# Substitutions in a nanobody designed against a Chryseobacterium molybdopterin-binding protein

Target, the molybdopterin-binding protein (possibly a single domain): MITTADLGKLPKHTLDSIQITNHLKEYKSTIKNIKGVLLKDVLSKISFKEKSPKVLSEYYIVFKAEDGYKVIFSWNEIFNTSVGDNVLVIPQVEGRLKDGFSTLSPTDFVTGRRYVKMLKTIELKKVE

Starting nanobody (VHH): QVQLVESGGGLVQPGGSLRLSCAASGFTSDFLTMGWFRQDPGKEREFVAALSTVFGSTAYADSVKGRFTISRDNAKNTLYLQMNNPKPEDTAVYYCARSLTISFSYETLDNYYWGQGTQVTVSS

This is the structural model for those sequences.
């Protein structure tokens, strides 16, 4: 199990605020004073047996919430695009204790679609 | 097929020591979480200890802190539980568990590969 202290070992990233929008780009909420770590930094700690970039391009990452909500990112999206410079894993903090651990992709055109609260697991899977 | 095989269980005296081992085979990816759970007859499995391969950190149930130590040997693909100063309440079937997921929940049991279990009995 990964804790707030574990994430604290990684480089800290902050975001002053972000607007959460739904699939119609309608405003839902603003989240302020975000402190977390990059998903790419979490994944970089993993020692993959496969070293071939061709095979790694077949991997994707599944985020699953406690209620079963799921979103994905591809390996290349995280490691080979600017999206990966911005995807955060956010530990539970004062002011957002009800959110639990969460993840956020701030550069998405619609930010609500990959905003996952009460994060249960992150799973690496390979396309079959 | 991933297979986890526990060994080293048995009878131990209070205040003694025992080391459980768990060998893994048949895997194609690195496990991200490794751990030990235990179960009394008629009860749910309970967490004992875990090790994050991502961060190298360890976690222990309060009931075993300071007495049990989780460790691993990557060259042998083996996970260990060193049980020092065991108590009668540590009597249970001990299960090795490994996961390909990163977990943020204390009660996430459905993402683990499990071994067959090994009995530990602490006599008085």
């Amino acid at each position: 199990m990964i804790t707030t202290a574990d994430l604290g070992k990684l480089p800290k990233h902050t975001l002053d605020s972000i607007q959460i929008t739904n699939h119609l780009k309608e405003y839902k909420s603003t989240i302020k004073n975000i402190k977390g770590v990059l998903l790419k930094d979490v994944l970089s700690k993993i020692s993959f047996k496969e070293k071939s970039p061709k095979v790694l391009s077949e991997y994707y990452i599944v985020f699953k919430a406690e209620d079963g909500y799921k979103v994905i990112f591809s390996w290349n999206e995280i490691f080979n695009t600017s999206v990966g410079d911005n995807v955060l894993v956010i530990p539970q903090v004062e002011g957002r204790l009800k959110d639990g651990f969460s993840t956020l992709s701030p550069t998405d055109f619609v930010t609500g679609r990959r905003y996952v609260k009460m994060l249960k697991t992150i799973e690496l899977k390979k396309v079959e | 097929q991933v297979q986890l095989v526990e060994s080293g269980g048995g009878l131990v005296q209070p205040g003694g020591s025992l080391r459980l081992s768990c060998a893994a085979s048949g895997f194609t990816s690195d496990f991200l979480t490794m751990g030990w759970f235990r179960q009394d007859p008629g009860k749910e499995r309970e967490f004992v200890a875990a090790l994050s391969t991502v961060f190298g950190s360890t976690a222990y149930a309060d009931s075993v802190k300071g007495r049990f130590t989780i460790s691993r040997d990557n060259a042998k693909n083996t996970l260990y539980l060193q049980m020092n100063n065991p108590k009668p309440e540590d009597t249970a079937v001990y299960y090795c568990a490994r996961s390909l997921t990163i977990s943020f929940s204390y009660e996430t049991l459905d993402n683990y590969y499990w071994g067959q279990g090994t009995q530990v009995t602490v006599s008085s």

The site combined the target's N-terminal residues, a patch around K45 and I46, and the stretch from L119 to E123, mostly a strand. In the nanobody's CDR3, I102 and F104 formed backbone hydrogen bonds with that strand, F104 lay among hydrophobic side chains, and D110 paired with target K120. CDR2 met target I2, D6, L10 and K45, while CDR1 reached target I46.

All structures and binding outcomes here were computed, and none was measured experimentally. Residues are numbered sequentially along each chain, not by an antibody scheme. Every substitution was made in the nanobody and compared with the parent sequence, the best design up to that trial.

## D30→T + I102→Y

D30→T + I102→Y produced a large predicted loss. In the parent sequence, D30 had only grazed the target, whereas I102 touched target I2 and was backbone-bonded to target I122. The variant could not be placed reliably. Tyrosine may have fitted poorly beside the strand, but the trial did not separate the two substitutions.

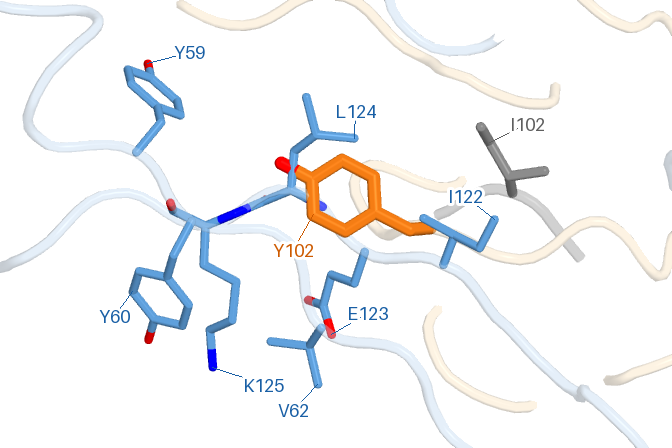
I102→Y, overlaid on the parent pose near target V62, I122 and L124, with the old side chain gray, the new one orange and target residues blue. Each close-up shows one of several predicted models, with close polar atoms joined by dashes; the text goes by what most predictions agree on, which may be fewer bonds.

## L100→A

L100→A left predicted binding essentially unchanged and was not kept. Leucine had made marginal contact with target L124. Alanine formed a backbone hydrogen bond to that residue, but the salt bridge from D110 to target K120 disappeared. The leucine side chain therefore seemed dispensable.

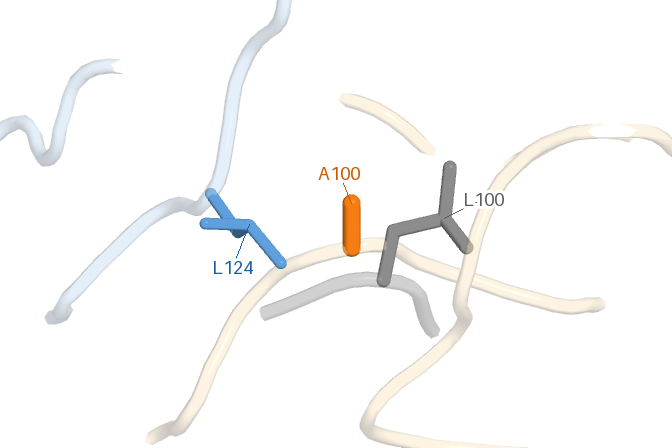
L100→A beside target L124.

## S57→A

S57→A was predicted to weaken binding. The serine in CDR2 had hydrogen-bonded to target D6, and the variant had no dependable binding geometry. Alanine lacks a hydroxyl to offer a carboxylate, which plausibly accounted for the loss.

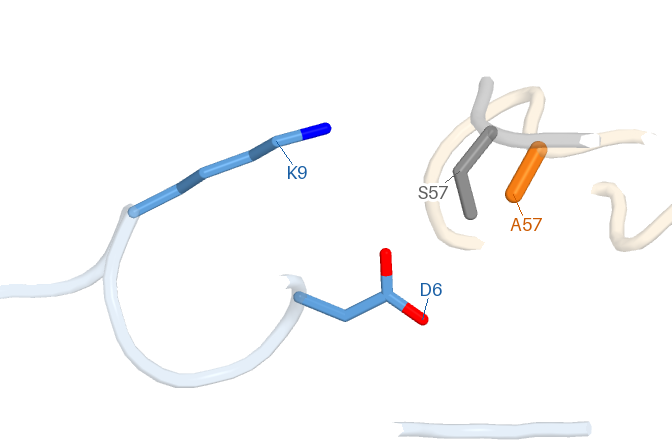
S57→A with target D6 and K9.

## L100→G + S103→K

L100→G + S103→K gave a better predicted binder, which became the parent sequence. Glycine made no stable target contact, and lysine only brushed target I2, K120 and T121, without the serine's backbone bond to I2. Elsewhere, D30 gained a salt bridge to target K49, F55 reached target L7, and I102 settled against target I122. The benefit may have come from a shift in how the loops sat, and neither substitution could be credited alone.

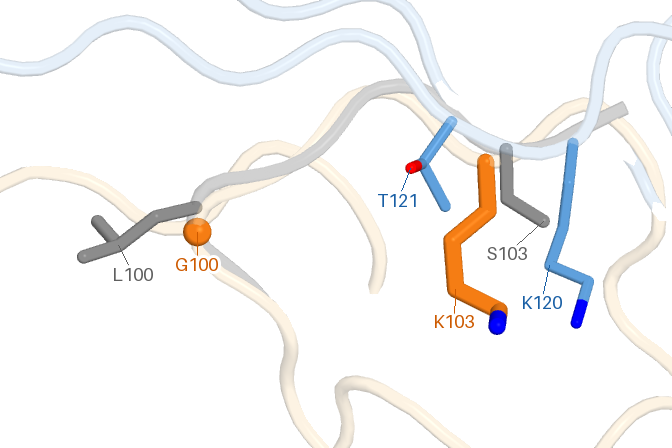
L100→G + S103→K near target K120 and T121.

## I102→V + F104→W

With I102→V + F104→W, the nanobody was predicted to bind far worse. Both original residues had bonded to the target strand, and F104 had nestled among target I2, F101, L119, K120 and I122. No reliable complex emerged. Shrinking one hydrophobic side chain while enlarging the other may have spoiled their joint fit.

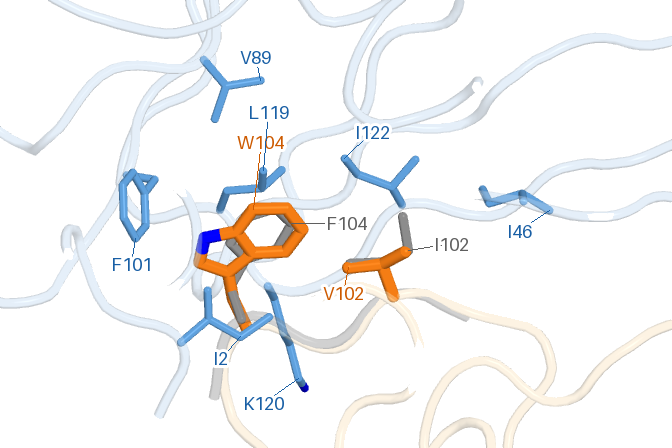
I102→V + F104→W among target I2, F101, L119 and I122.

## S105→D

S105→D yielded a predicted gain and was carried forward. Serine had lain at the fringe of target E66 and K120, whereas aspartate rested against target M1. Nanobody V54, G56 and F104 picked up contacts with target V42, K9 and V89, respectively, although the D30 salt bridge and the contact between Y106 and target M1 were lost. The new carboxylate sat near the like-charged target E66, so the added contacts apparently outweighed any repulsion.

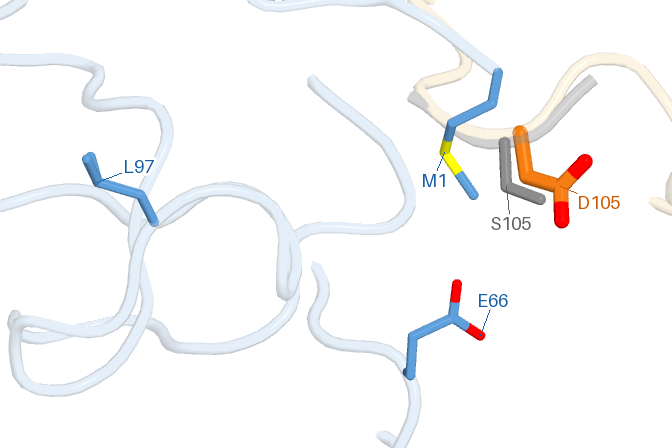
S105→D with target M1, E66 and L97.

## D30→N + D110→Y

D30→N + D110→Y made a poorer predicted binder. Asparagine kept the aspartate's hydrogen bond to the backbone of target S47. Tyrosine lay along target K120 and T121 and bonded to the K120 backbone, but could not reproduce the D110 salt bridge. F55 also lost its backbone bond to target K9. The missing charge pair was a plausible cause, though not an isolated one.

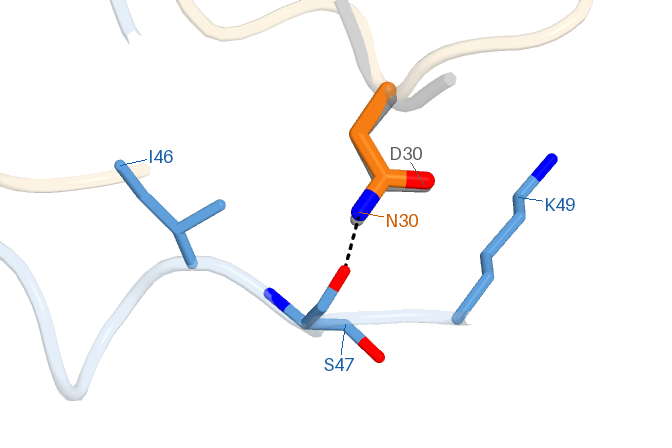
D30→N near target I46, S47 and K49.

## F104→G

F104→G was predicted to weaken binding severely. Phenylalanine had contacted target I2, V89, F101, L119, K120 and I122, with backbone bonds to I2 and K120. The glycine variant had no trustworthy placement. Removing the ring presumably emptied a hydrophobic pocket and loosened the loop that supplied those bonds.

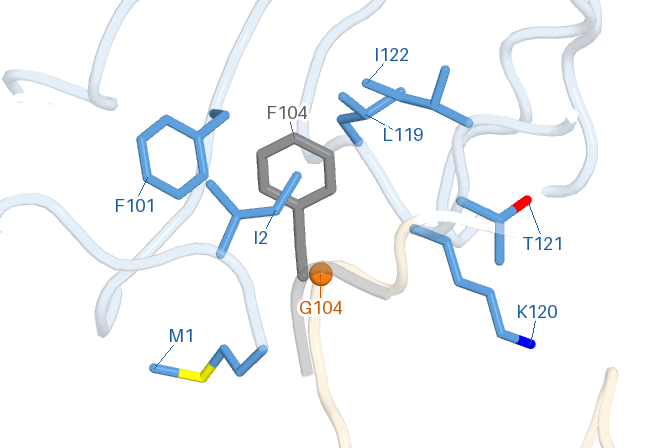
F104→G with target I2, F101, L119 and I122.

## T101→A + N111→D

T101→A + N111→D was predicted to strengthen binding, and both substitutions entered the parent sequence. Alanine retained the threonine's contact with target E123 and added T121. Asparagine had scarcely reached target T121, whereas aspartate formed a salt bridge with target K64. F27 also met target K49, while F55 and F104 lost touch with target L10 and V89, respectively. The new charge pair offered a likely explanation, but neither substitution was tried singly.

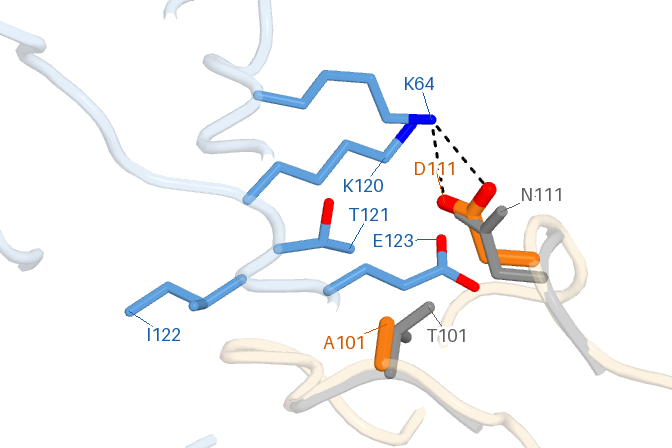
T101→A + N111→D near target K64, T121 and E123.

## I102→R

I102→R alone caused a large predicted loss. Isoleucine had both leaned on target I122 and bonded to its backbone, and the arginine variant could not be positioned with confidence. A long, charged side chain was probably ill suited to this nonpolar spot.

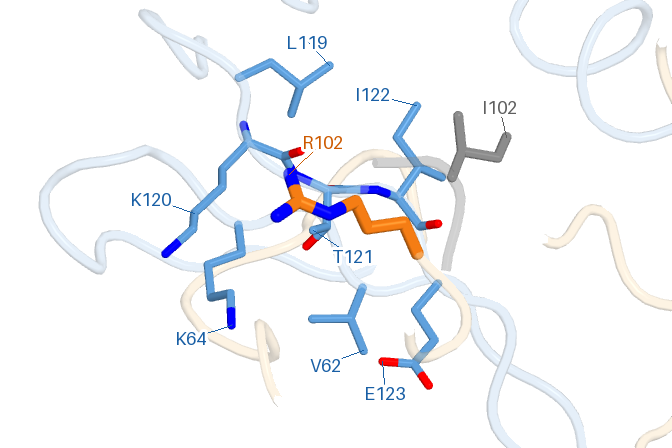
I102→R, overlaid on the parent pose near target V62, K64 and I122.

## Y106→R

The Y106→R variant was predicted to bind worse. Tyrosine had covered target I2, whereas arginine lay against target M1. CDR2 gained contacts with target D6, L10 and I46 but lost those of F55 with L7 and K9, and D30 left target S47. An aromatic ring likely suited the hydrophobic I2 better than a charged group did.

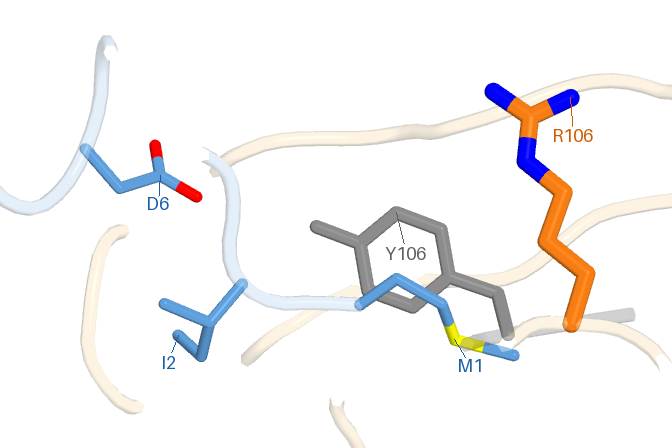
Y106→R with target M1, I2 and D6.

## S57→N + I102→S

S57→N + I102→S gave a much poorer predicted binder. By then S57 was only loosely touching target I2, D6 and K9, while I102 still held target I122. The variant's position was unresolved. A small polar serine probably could not replace the isoleucine's hydrophobic contact, although asparagine may have contributed.

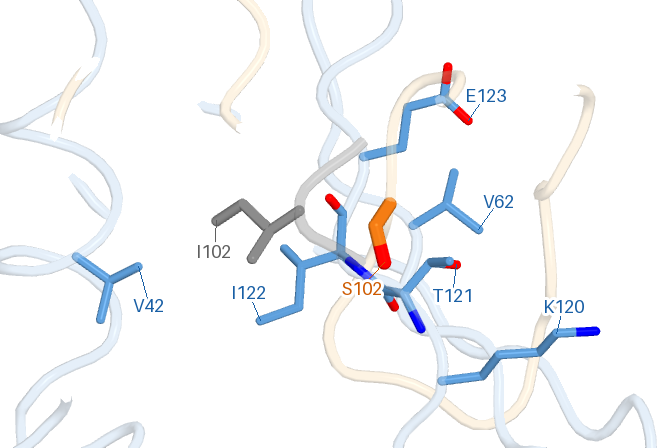
I102→S, overlaid on the parent pose near target V42, V62 and I122.

## S29→W + F104→I

S29→W + F104→I resulted in a predicted loss. Where serine had made no lasting contact, tryptophan reached target F48, L56 and Y59 and hydrogen-bonded to Y59. Isoleucine stayed in the F104 pocket but lost the contact with target I122 and the backbone bond to target I2. F55 and D105 also shed contacts. The extra CDR1 surface apparently did not compensate.

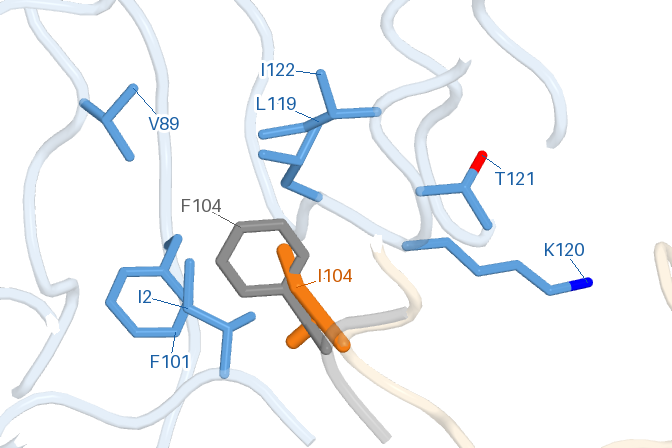
F104→I among target I2, F101, L119 and I122.

## D30→Y + F104→W

D30→Y + F104→W was also predicted to bind worse. Tyrosine exchanged the aspartate's contact with target S47 for F48, K49, Y59 and L124, and bonded to the backbone of target K49 and E50. Tryptophan preserved both F104 backbone bonds and reached target V89, but no longer lay against K120. F27 lost target K49. The interface remained extensive, and the contacts did not clearly explain the result.

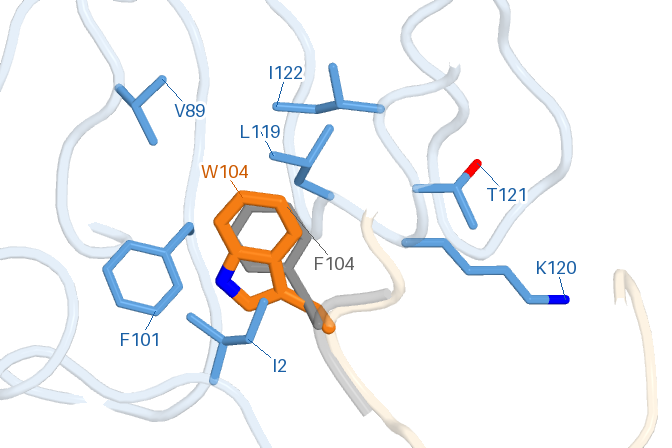
F104→W among target I2, V89, F101 and K120.

## K103→R + D111→F

A large predicted loss followed K103→R + D111→F. Arginine skimmed target I2, K120 and T121 just as lysine had. Phenylalanine gave up the salt bridge to target K64 without finding a stable contact, and F27 again left target K49. This pointed to the acidic residue at 111 as important, although an effect of arginine could not be excluded.

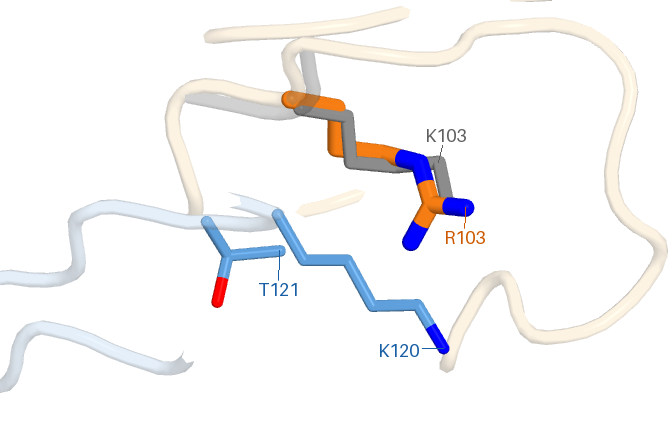
K103→R near target K120 and T121.

## L32→R + F104→L

L32→R + F104→L was predicted to weaken binding. Arginine kept the leucine's contact with target I46 but brought a charge to a nonpolar surface. Leucine at 104 retained both backbone bonds yet fell short of target I122. S57 regained its bond to target D6, but F27 lost target K49, and D105 left target M1 and approached E66. Either substitution could have been responsible.

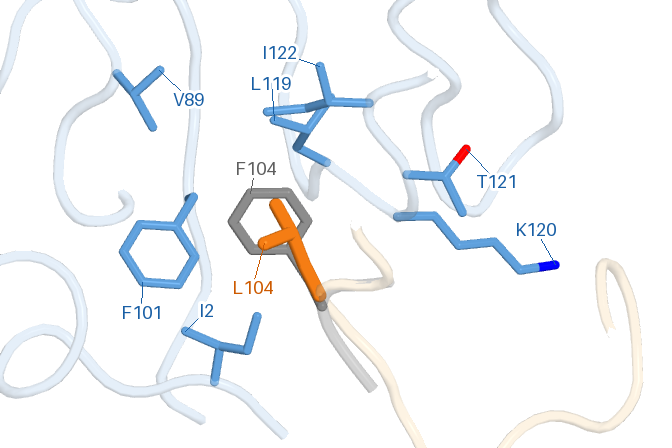
F104→L among target I2, F101, L119 and I122.

## The final design and the target's preferences

The best design carried L100→G + T101→A + S103→K + S105→D + N111→D. It was a far better predicted binder than the starting nanobody, and its interface was modelled with confidence.

Final sequence: QVQLVESGGGLVQPGGSLRLSCAASGFTSDFLTMGWFRQDPGKEREFVAALSTVFGSTAYADSVKGRFTISRDNAKNTLYLQMNNPKPEDTAVYYCARSGAIKFDYETLDDYYWGQGTQVTVSS

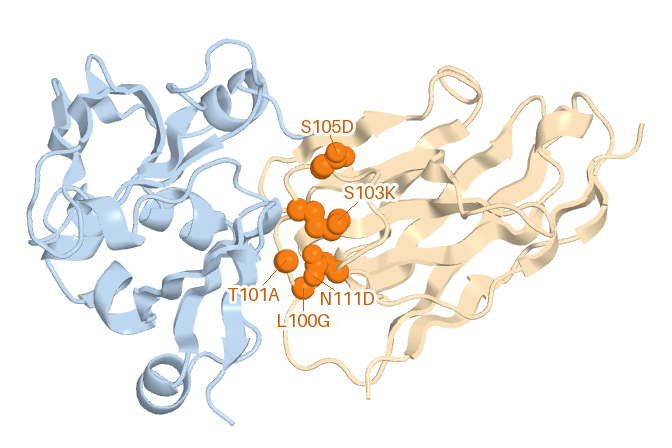
The final complex, with the target pale blue, the nanobody pale orange and side chains that differ from the start shown as orange spheres.

The predictions favored a CDR3 backbone-bonded to the target strand, with isoleucine at 102 against target I122 and phenylalanine at 104 among target I2, F101, L119 and I122. Every variant altered at either position was a poorer predicted binder, although only I102→R and F104→G were tried alone. Around this core, the predictions favored aspartates at 110 and 111 facing target K120 and K64, aspartate at 105 by target M1, and tyrosine at 106 over target I2. Small side chains sufficed at 100 and 101. Nanobody L32, V54 and F55 supplied further nonpolar contacts, and serine was preferred to alanine at 57.

The predictions argued against emptying the pocket at 104, placing arginine at 102 or 106 and, less directly, replacing the paired aspartates with aromatics. Bulky CDR1 residues added contacts but did not yield a predicted gain when F104 was changed alongside them.